User: The target is Immunity protein 8 from Gammaproteobacteria: MNIELLGISSDQLEPSDSGYPEDFENFDVLIELDLCFENHQADSVFFEFYVASPNAVSCRPINCFSPPTLVIEEFDWNVIKNRVAKLLVHANGSNSWTDVATKLSGQIRPVNLSCFPW

The starting nanobody is: EVQLLESGGGEVQPGGSLRLSCAASGFTVDFSAMSWYRQAPGKQREWVSTITVTGKIRYAESVKGRFTISRDNAKNTLYLQMSSLRAEDTAVYYCAKSSFSSKGPPSGGQRYWGQGTLVTVKP

Structure prediction before any mutation:
Amino acid sequence: MNIELLGISSDQLEPSDSGYPEDFENFDVLIELDLCFENHQADSVFFEFYVASPNAVSCRPINCFSPPTLVIEEFDWNVIKNRVAKLLVHANGSNSWTDVATKLSGQIRPVNLSCFPW
Amino acid sequence: EVQLLESGGGEVQPGGSLRLSCAASGFTVDFSAMSWYRQAPGKQREWVSTITVTGKIRYAESVKGRFTISRDNAKNTLYLQMSSLRAEDTAVYYCAKSSFSSKGPPSGGQRYWGQGTLVTVKP
Repeated sequence: MNIELLGISSDQLEPSDSGYPEDFENFDVLIELDLCFENHQADSVFFEFYVASPNAVSCRPINCFSPPTLVIEEFDWNVIKNRVAKLLVHANGSNSWTDVATKLSGQIRPVNLSCFPW
Repeated sequence: EVQLLESGGGEVQPGGSLRLSCAASGFTVDFSAMSWYRQAPGKQREWVSTITVTGKIRYAESVKGRFTISRDNAKNTLYLQMSSLRAEDTAVYYCAKSSFSSKGPPSGGQRYWGQGTLVTVKP
């Protein structure tokens, strides 16, 4: 089944669905994705990843595991959307959210852990 | 508050054209999947077309080649250009926002709907 992007936003921006950081060249923001399998829009699952400038990444705490991050020089929603579109193609043909999360591991991660066996 | 307002419906002869509009407020149209649905008298609401955040477009088989979905992000507006209209296209057309916030109340897959605009195809 193919993956569709139902929504993209960041609670760290105002407005969350189209806002920009105050500094387009120094940012580290959490992006939330609302994903579904095609024709299953009622059964969506949220995924997340960071979008950060190179200098913001270099200032992250040492001795910590890094979260999934897209590194870009300037904050640009069109760049972010295009990179997400390309990424989601790699999860096409999946039959479960576990399969999607495995295929996209390291790039994005699920927000709602209740969708995983724990 | 999310609001959707459809307009552009009316009467048209078979083979004619109409453009429907859906003015959106409370969210940005290219940050959510947007859809058109229609409901003919006595029938269930049926899906017509969707444009996703990434710009992927899908059409119901019954409207492919005749209808075009698009959006104008500067006006925060969704469109449905209808051409080669047929009697069976007569319906109330609804605009819908399909994305939900992870922080909003869980609505069990409910969509935000407009009030609808009537399209009537008559000779």

Advisor: All structures and effects on binding here are computed predictions about the interface, not measurements.

User: Numbering each chain sequentially, what do S98G and S99D in the nanobody's CDR3 do?

Advisor: They are predicted to weaken binding. In the starting design, our template, S98 hydrogen-bonds to target Q41 and S99 grazes target D34. The variant has no reliable pose, but glycine lacks the hydroxyl, and aspartate may repel D34.

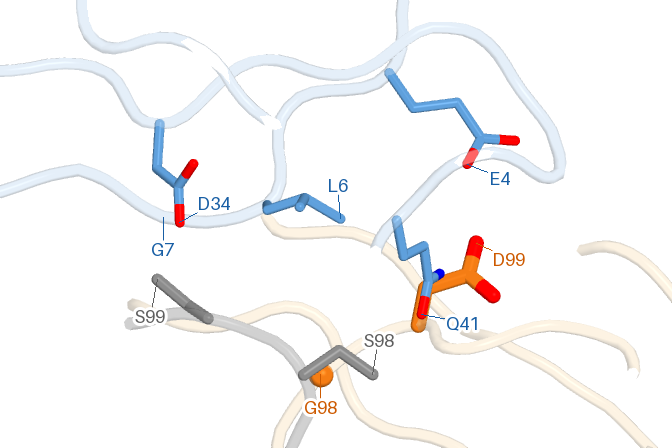
S98G and S99D overlaid on the template pose, with old side chains gray, new ones orange, and target L6, D34 and Q41 blue. Each close-up shows one of several predicted models, with close polar atoms joined by dashes; the text counts only contacts that most of the models share.

User: What about F31M with S98Y?

Advisor: This pair is predicted to destabilize the complex greatly. F31 in CDR1 pairs backbones with target I8 and nestles against I8, D17, S18, W77 and K81. Flexible methionine may fill that site poorly, though the new pose is uncertain and S98Y could contribute.

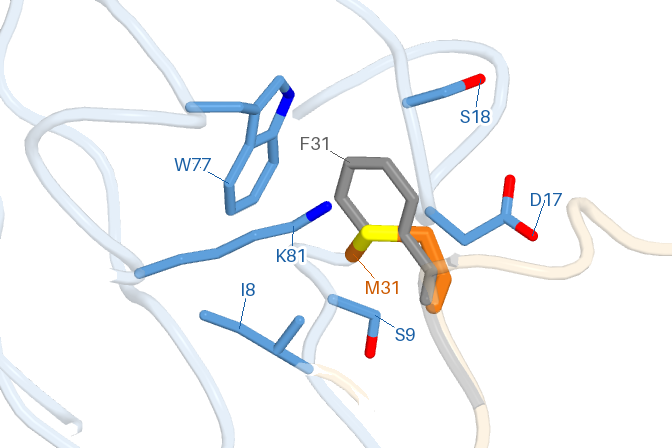
F31M overlaid on the template pose, among target I8, W77 and K81.

User: And S98Y with T28S?

Advisor: Binding is predicted to weaken. The template's T28 hydrogen-bonds to target D17 and S18, and its S98 to target Q41. Both replacements keep a hydroxyl, but without a dependable pose the fate of those bonds is unknown.

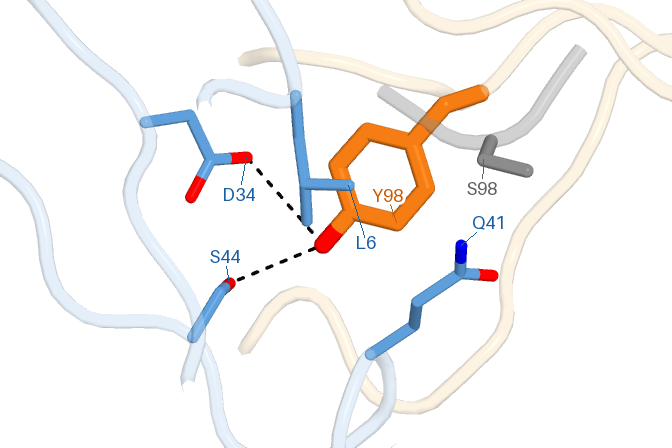
S98Y near target L6, D34 and Q41.

User: How do S99L and S102M fare?

Advisor: They are predicted to weaken binding sharply. These CDR3 serines only brush the target, S99 at D34 and S102 at E32 and F46. Larger hydrophobic groups may suit the acidic neighbours poorly, although the variant cannot be placed confidently.

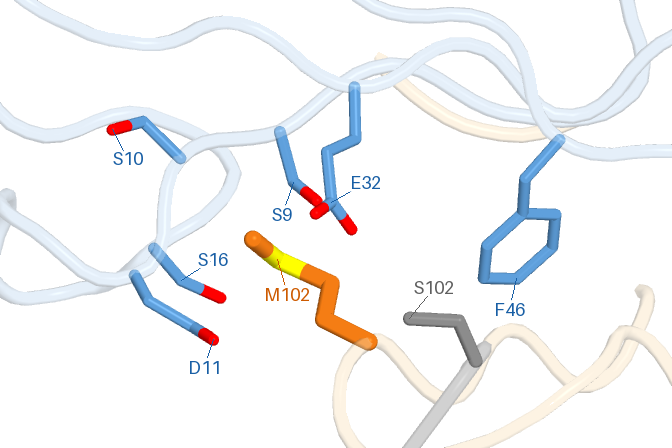
S102M near target D11, E32 and F46.

User: What happens with S99R and F100L?

Advisor: They are predicted to destabilize the complex severely. Both original residues skim target D34, and F100 also skims target F46. Arginine could in principle pair with D34, but no trustworthy pose emerges, and such light contacts don't explain the loss.

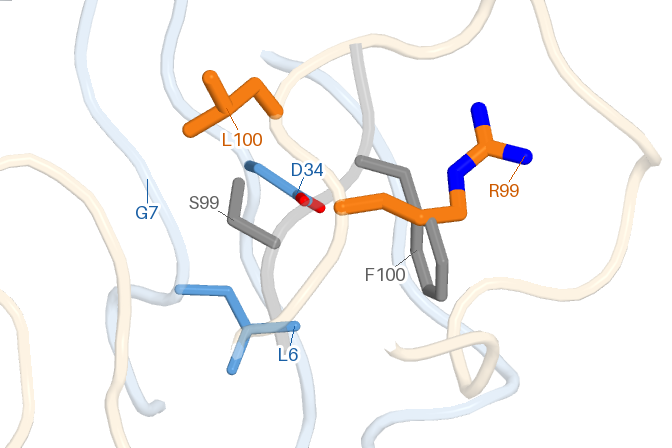
S99R and F100L overlaid on the template pose, beside target L6, G7 and D34.

User: And T28K, S98Y and S101I together?

Advisor: Binding is predicted to weaken greatly. Lysine removes the T28 hydroxyl that bonds to target D17 and S18, while S98Y alters the partner of target Q41. S101 only grazes target F46. With the new pose unresolved, no single mutation can be blamed.

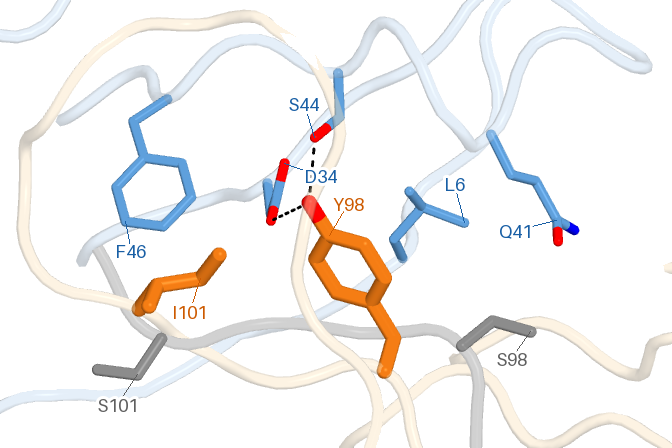
S98Y and S101I near target D34, Q41 and F46.

User: What about F27N and A33M in CDR1?

Advisor: They are predicted to destabilize the complex markedly. F27 lightly touches target D17, while A33 sits against target L6, their backbones hydrogen-bonded. Methionine may crowd that close pairing, though there is no reliable pose to show it.

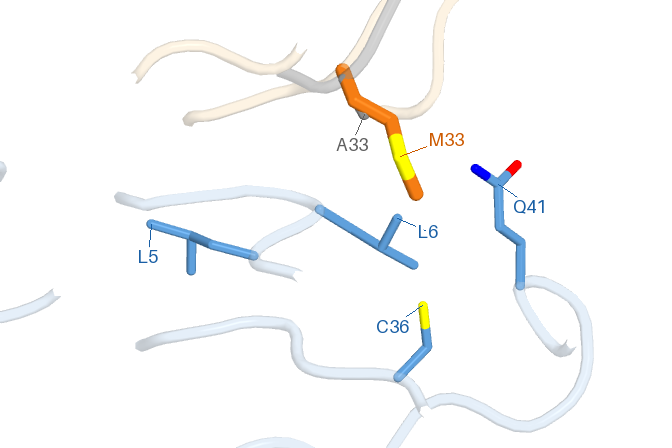
A33M overlaid on the template pose, beside target L5 and L6.

User: What do T28S, T54L and K103R do?

Advisor: They are predicted to strengthen binding, and this variant becomes the template. In CDR2, L54 keeps threonine's contacts with target L5 and A85 and adds K81, plausibly through its larger hydrophobic surface. R103 forms a salt bridge with target D11, which lysine scarcely reaches. S28 retains only its backbone bond to target D17. Elsewhere, the binder's S102 backbone bonds to target E32, and R111 loses its bond to target Q41.

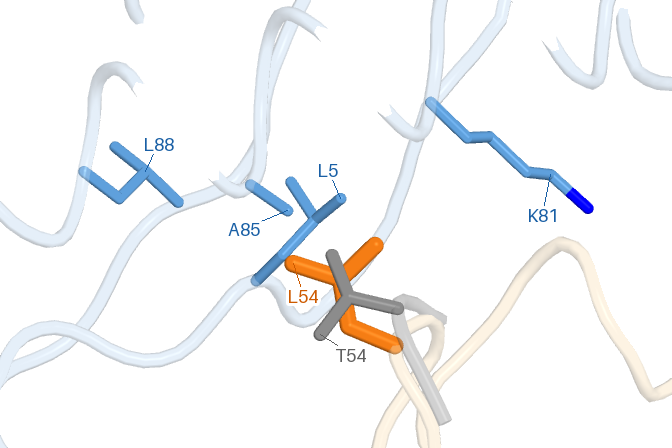
T54L among target L5, K81, A85 and L88.

User: How about S98Y with G109R?

Advisor: The pair is predicted to stabilize the complex and joins the template. Y98 trades serine's bond to target Q41 for one to D34, and rests against L6 and D34. Where glycine has no lasting contact, R109 forms a salt bridge with target D34, hydrogen-bonds to S44 and lies against F46. The binder's F100 also settles onto target G7, I8 and E32, while S99 leaves target L6 and L54 leaves target K81. Since S98Y also appears in three losing trials, any benefit from it probably depends on the surrounding residues.

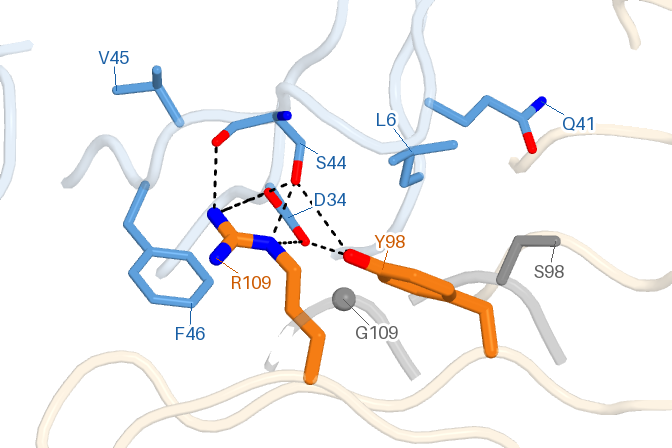
S98Y and G109R with target L6, D34, S44 and F46.

User: What follows from R58S and R109L?

Advisor: Binding is predicted to weaken drastically. In CDR2, S58 loses arginine's hydrogen bond to target N39, and in CDR3, L109 gives up target D34, S44 and F46. These shorter, uncharged side chains probably cannot span the same gaps.

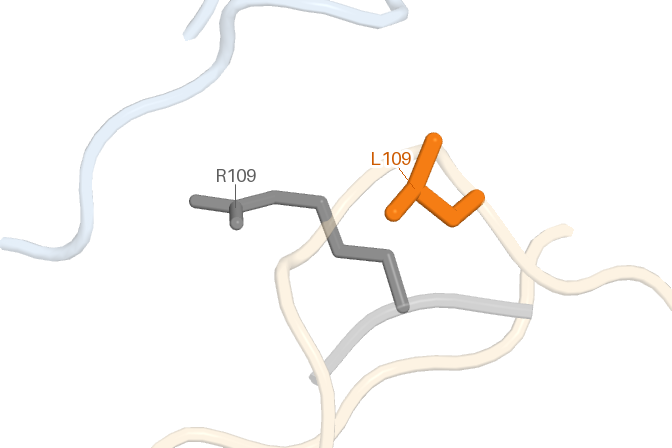
R109L with the template overlaid on the new pose and no target residue close enough to draw.

User: And K56R with S101I?

Advisor: They are predicted to leave binding essentially unchanged, so the template stays. Position 56 still only grazes target E4, now also N2, and position 101 still brushes target F46. Both seem peripheral.

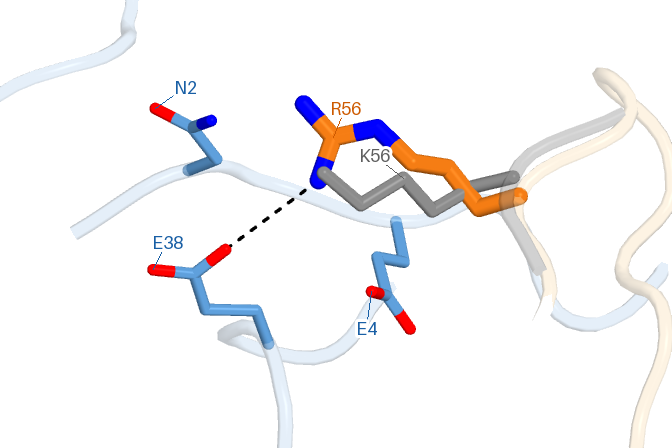
K56R near target N2, E4 and E38.

User: What about K56G with G108Y?

Advisor: These are predicted to strengthen binding, and both enter the template. Their own contacts don't explain why: before and after, position 56 hardly reaches target E4, and position 108 hardly reaches target F46. The binder's S102 regains a backbone bond to target E32, so the effect may come through loop shape.

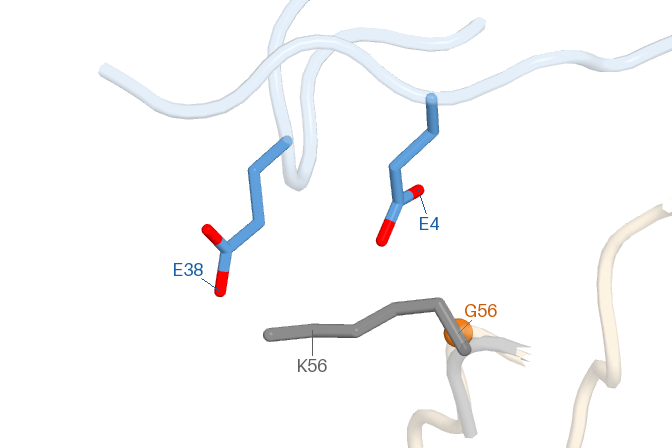
K56G near target E4 and E38.

User: How do T52A and S102M do?

Advisor: They are predicted to destabilize the complex. T52 in CDR2 rests against target E4, whereas alanine merely brushes target L5. M102 contacts target E32, F46 and V111 but loses serine's hydrogen bonds to E32, and F100 slips off target L33. The added hydrophobic contact apparently fails to offset these losses.

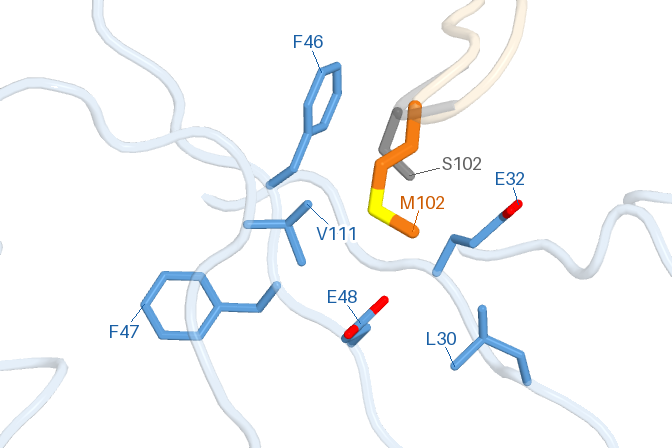
S102M among target E32, F46 and V111.

User: What about Y98S and S101D?

Advisor: Binding is predicted to weaken steeply. S98 loses tyrosine's bond to target D34 and only skims L6 and Q41, while F100 leaves target G7, E32 and L33, despite some contacts gained elsewhere. Tyrosine may help brace the loop. D101 just grazes target F46, but its charge could also repel nearby target E32.

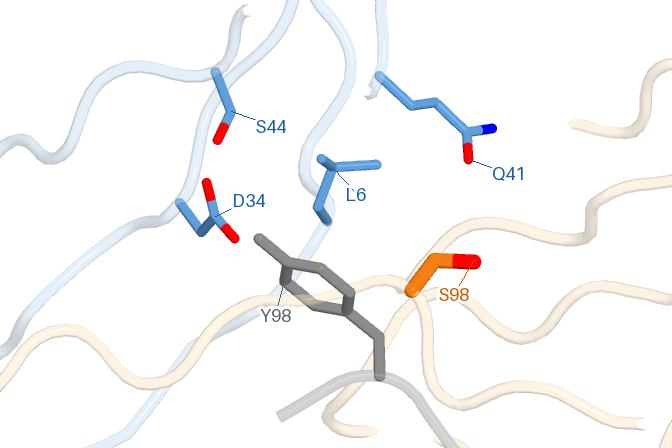
Y98S near target L6, D34 and Q41.

User: And F100L with R109T?

Advisor: Together they are predicted to destabilize the complex greatly. F100 spreads across target G7, I8, E32, L33, D34 and F46, whereas leucine keeps only D34 and F46. T109 holds no steady contact, so the salt bridge to target D34 and the bonds to S44 disappear. Losing the broad ring and the charge may both matter.

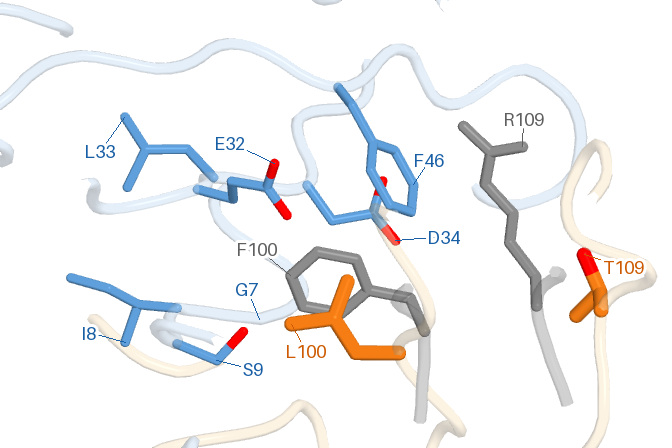
F100L and R109T with target I8, E32, D34 and F46.

User: What do S28T, R109M and R111H do?

Advisor: They are predicted to weaken binding severely. T28 restores hydrogen bonds to target D17 and S18, but M109 abandons target D34, S44 and F46 and merely brushes Q41. H111 loses a faint contact with target Q41, and the binder's D30 and S102 lose backbone bonds to target K81 and E32. Every trial replacing R109 fares far worse, suggesting it matters, though none changes it alone.

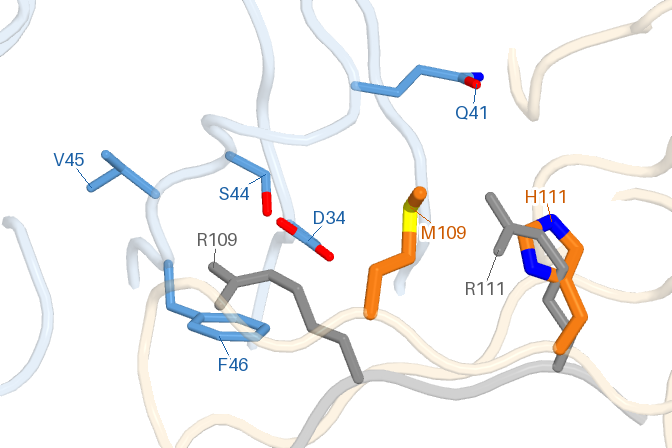
R109M and R111H near target D34, Q41, S44 and F46.

User: Which design is best overall?

Advisor: The template carrying T28S, T54L, K56G, S98Y, K103R, G108Y and G109R. Its interface is modelled confidently, and together these mutations are predicted to strengthen binding greatly over the start.

Its sequence is: EVQLLESGGGEVQPGGSLRLSCAASGFSVDFSAMSWYRQAPGKQREWVSTITVLGGIRYAESVKGRFTISRDNAKNTLYLQMSSLRAEDTAVYYCAKYSFSSRGPPSYRQRYWGQGTLVTVKP

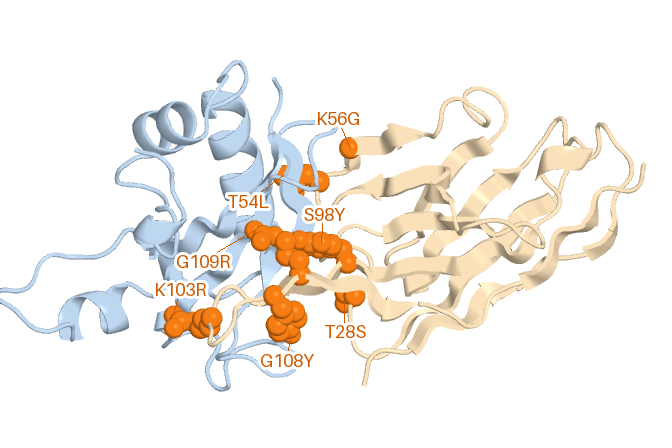
The final complex, with the target pale blue, the binder pale orange and the mutated side chains as orange spheres.

User: What does this target want from a binder?

Advisor: The predictions favor backbone pairing of binder F31, A33 and V53 with target I8, L6 and L5, respectively, with an aromatic ring at 31 and a small side chain at 33. Nearby, acidic D30 pairs with target K81, and hydrophobic L54 covers target L5 and A85. The long, polar R58 reaches target N39 and Q41.

In CDR3, they favor surrounding target D34 with a hydrogen-bonding tyrosine at 98, a broad aromatic ring at 100 and an arginine at 109 that also engages target S44 and F46. A small hydroxyl at 102 suits target E32, and basic K97 complements target D17.

They disfavor uncharged replacements for R109, giving up the rings at 31, 98 or 100, methionine at 33 or 102, and new acids near target E32 and D34. Because every trial combines mutations, each single-position preference remains an inference.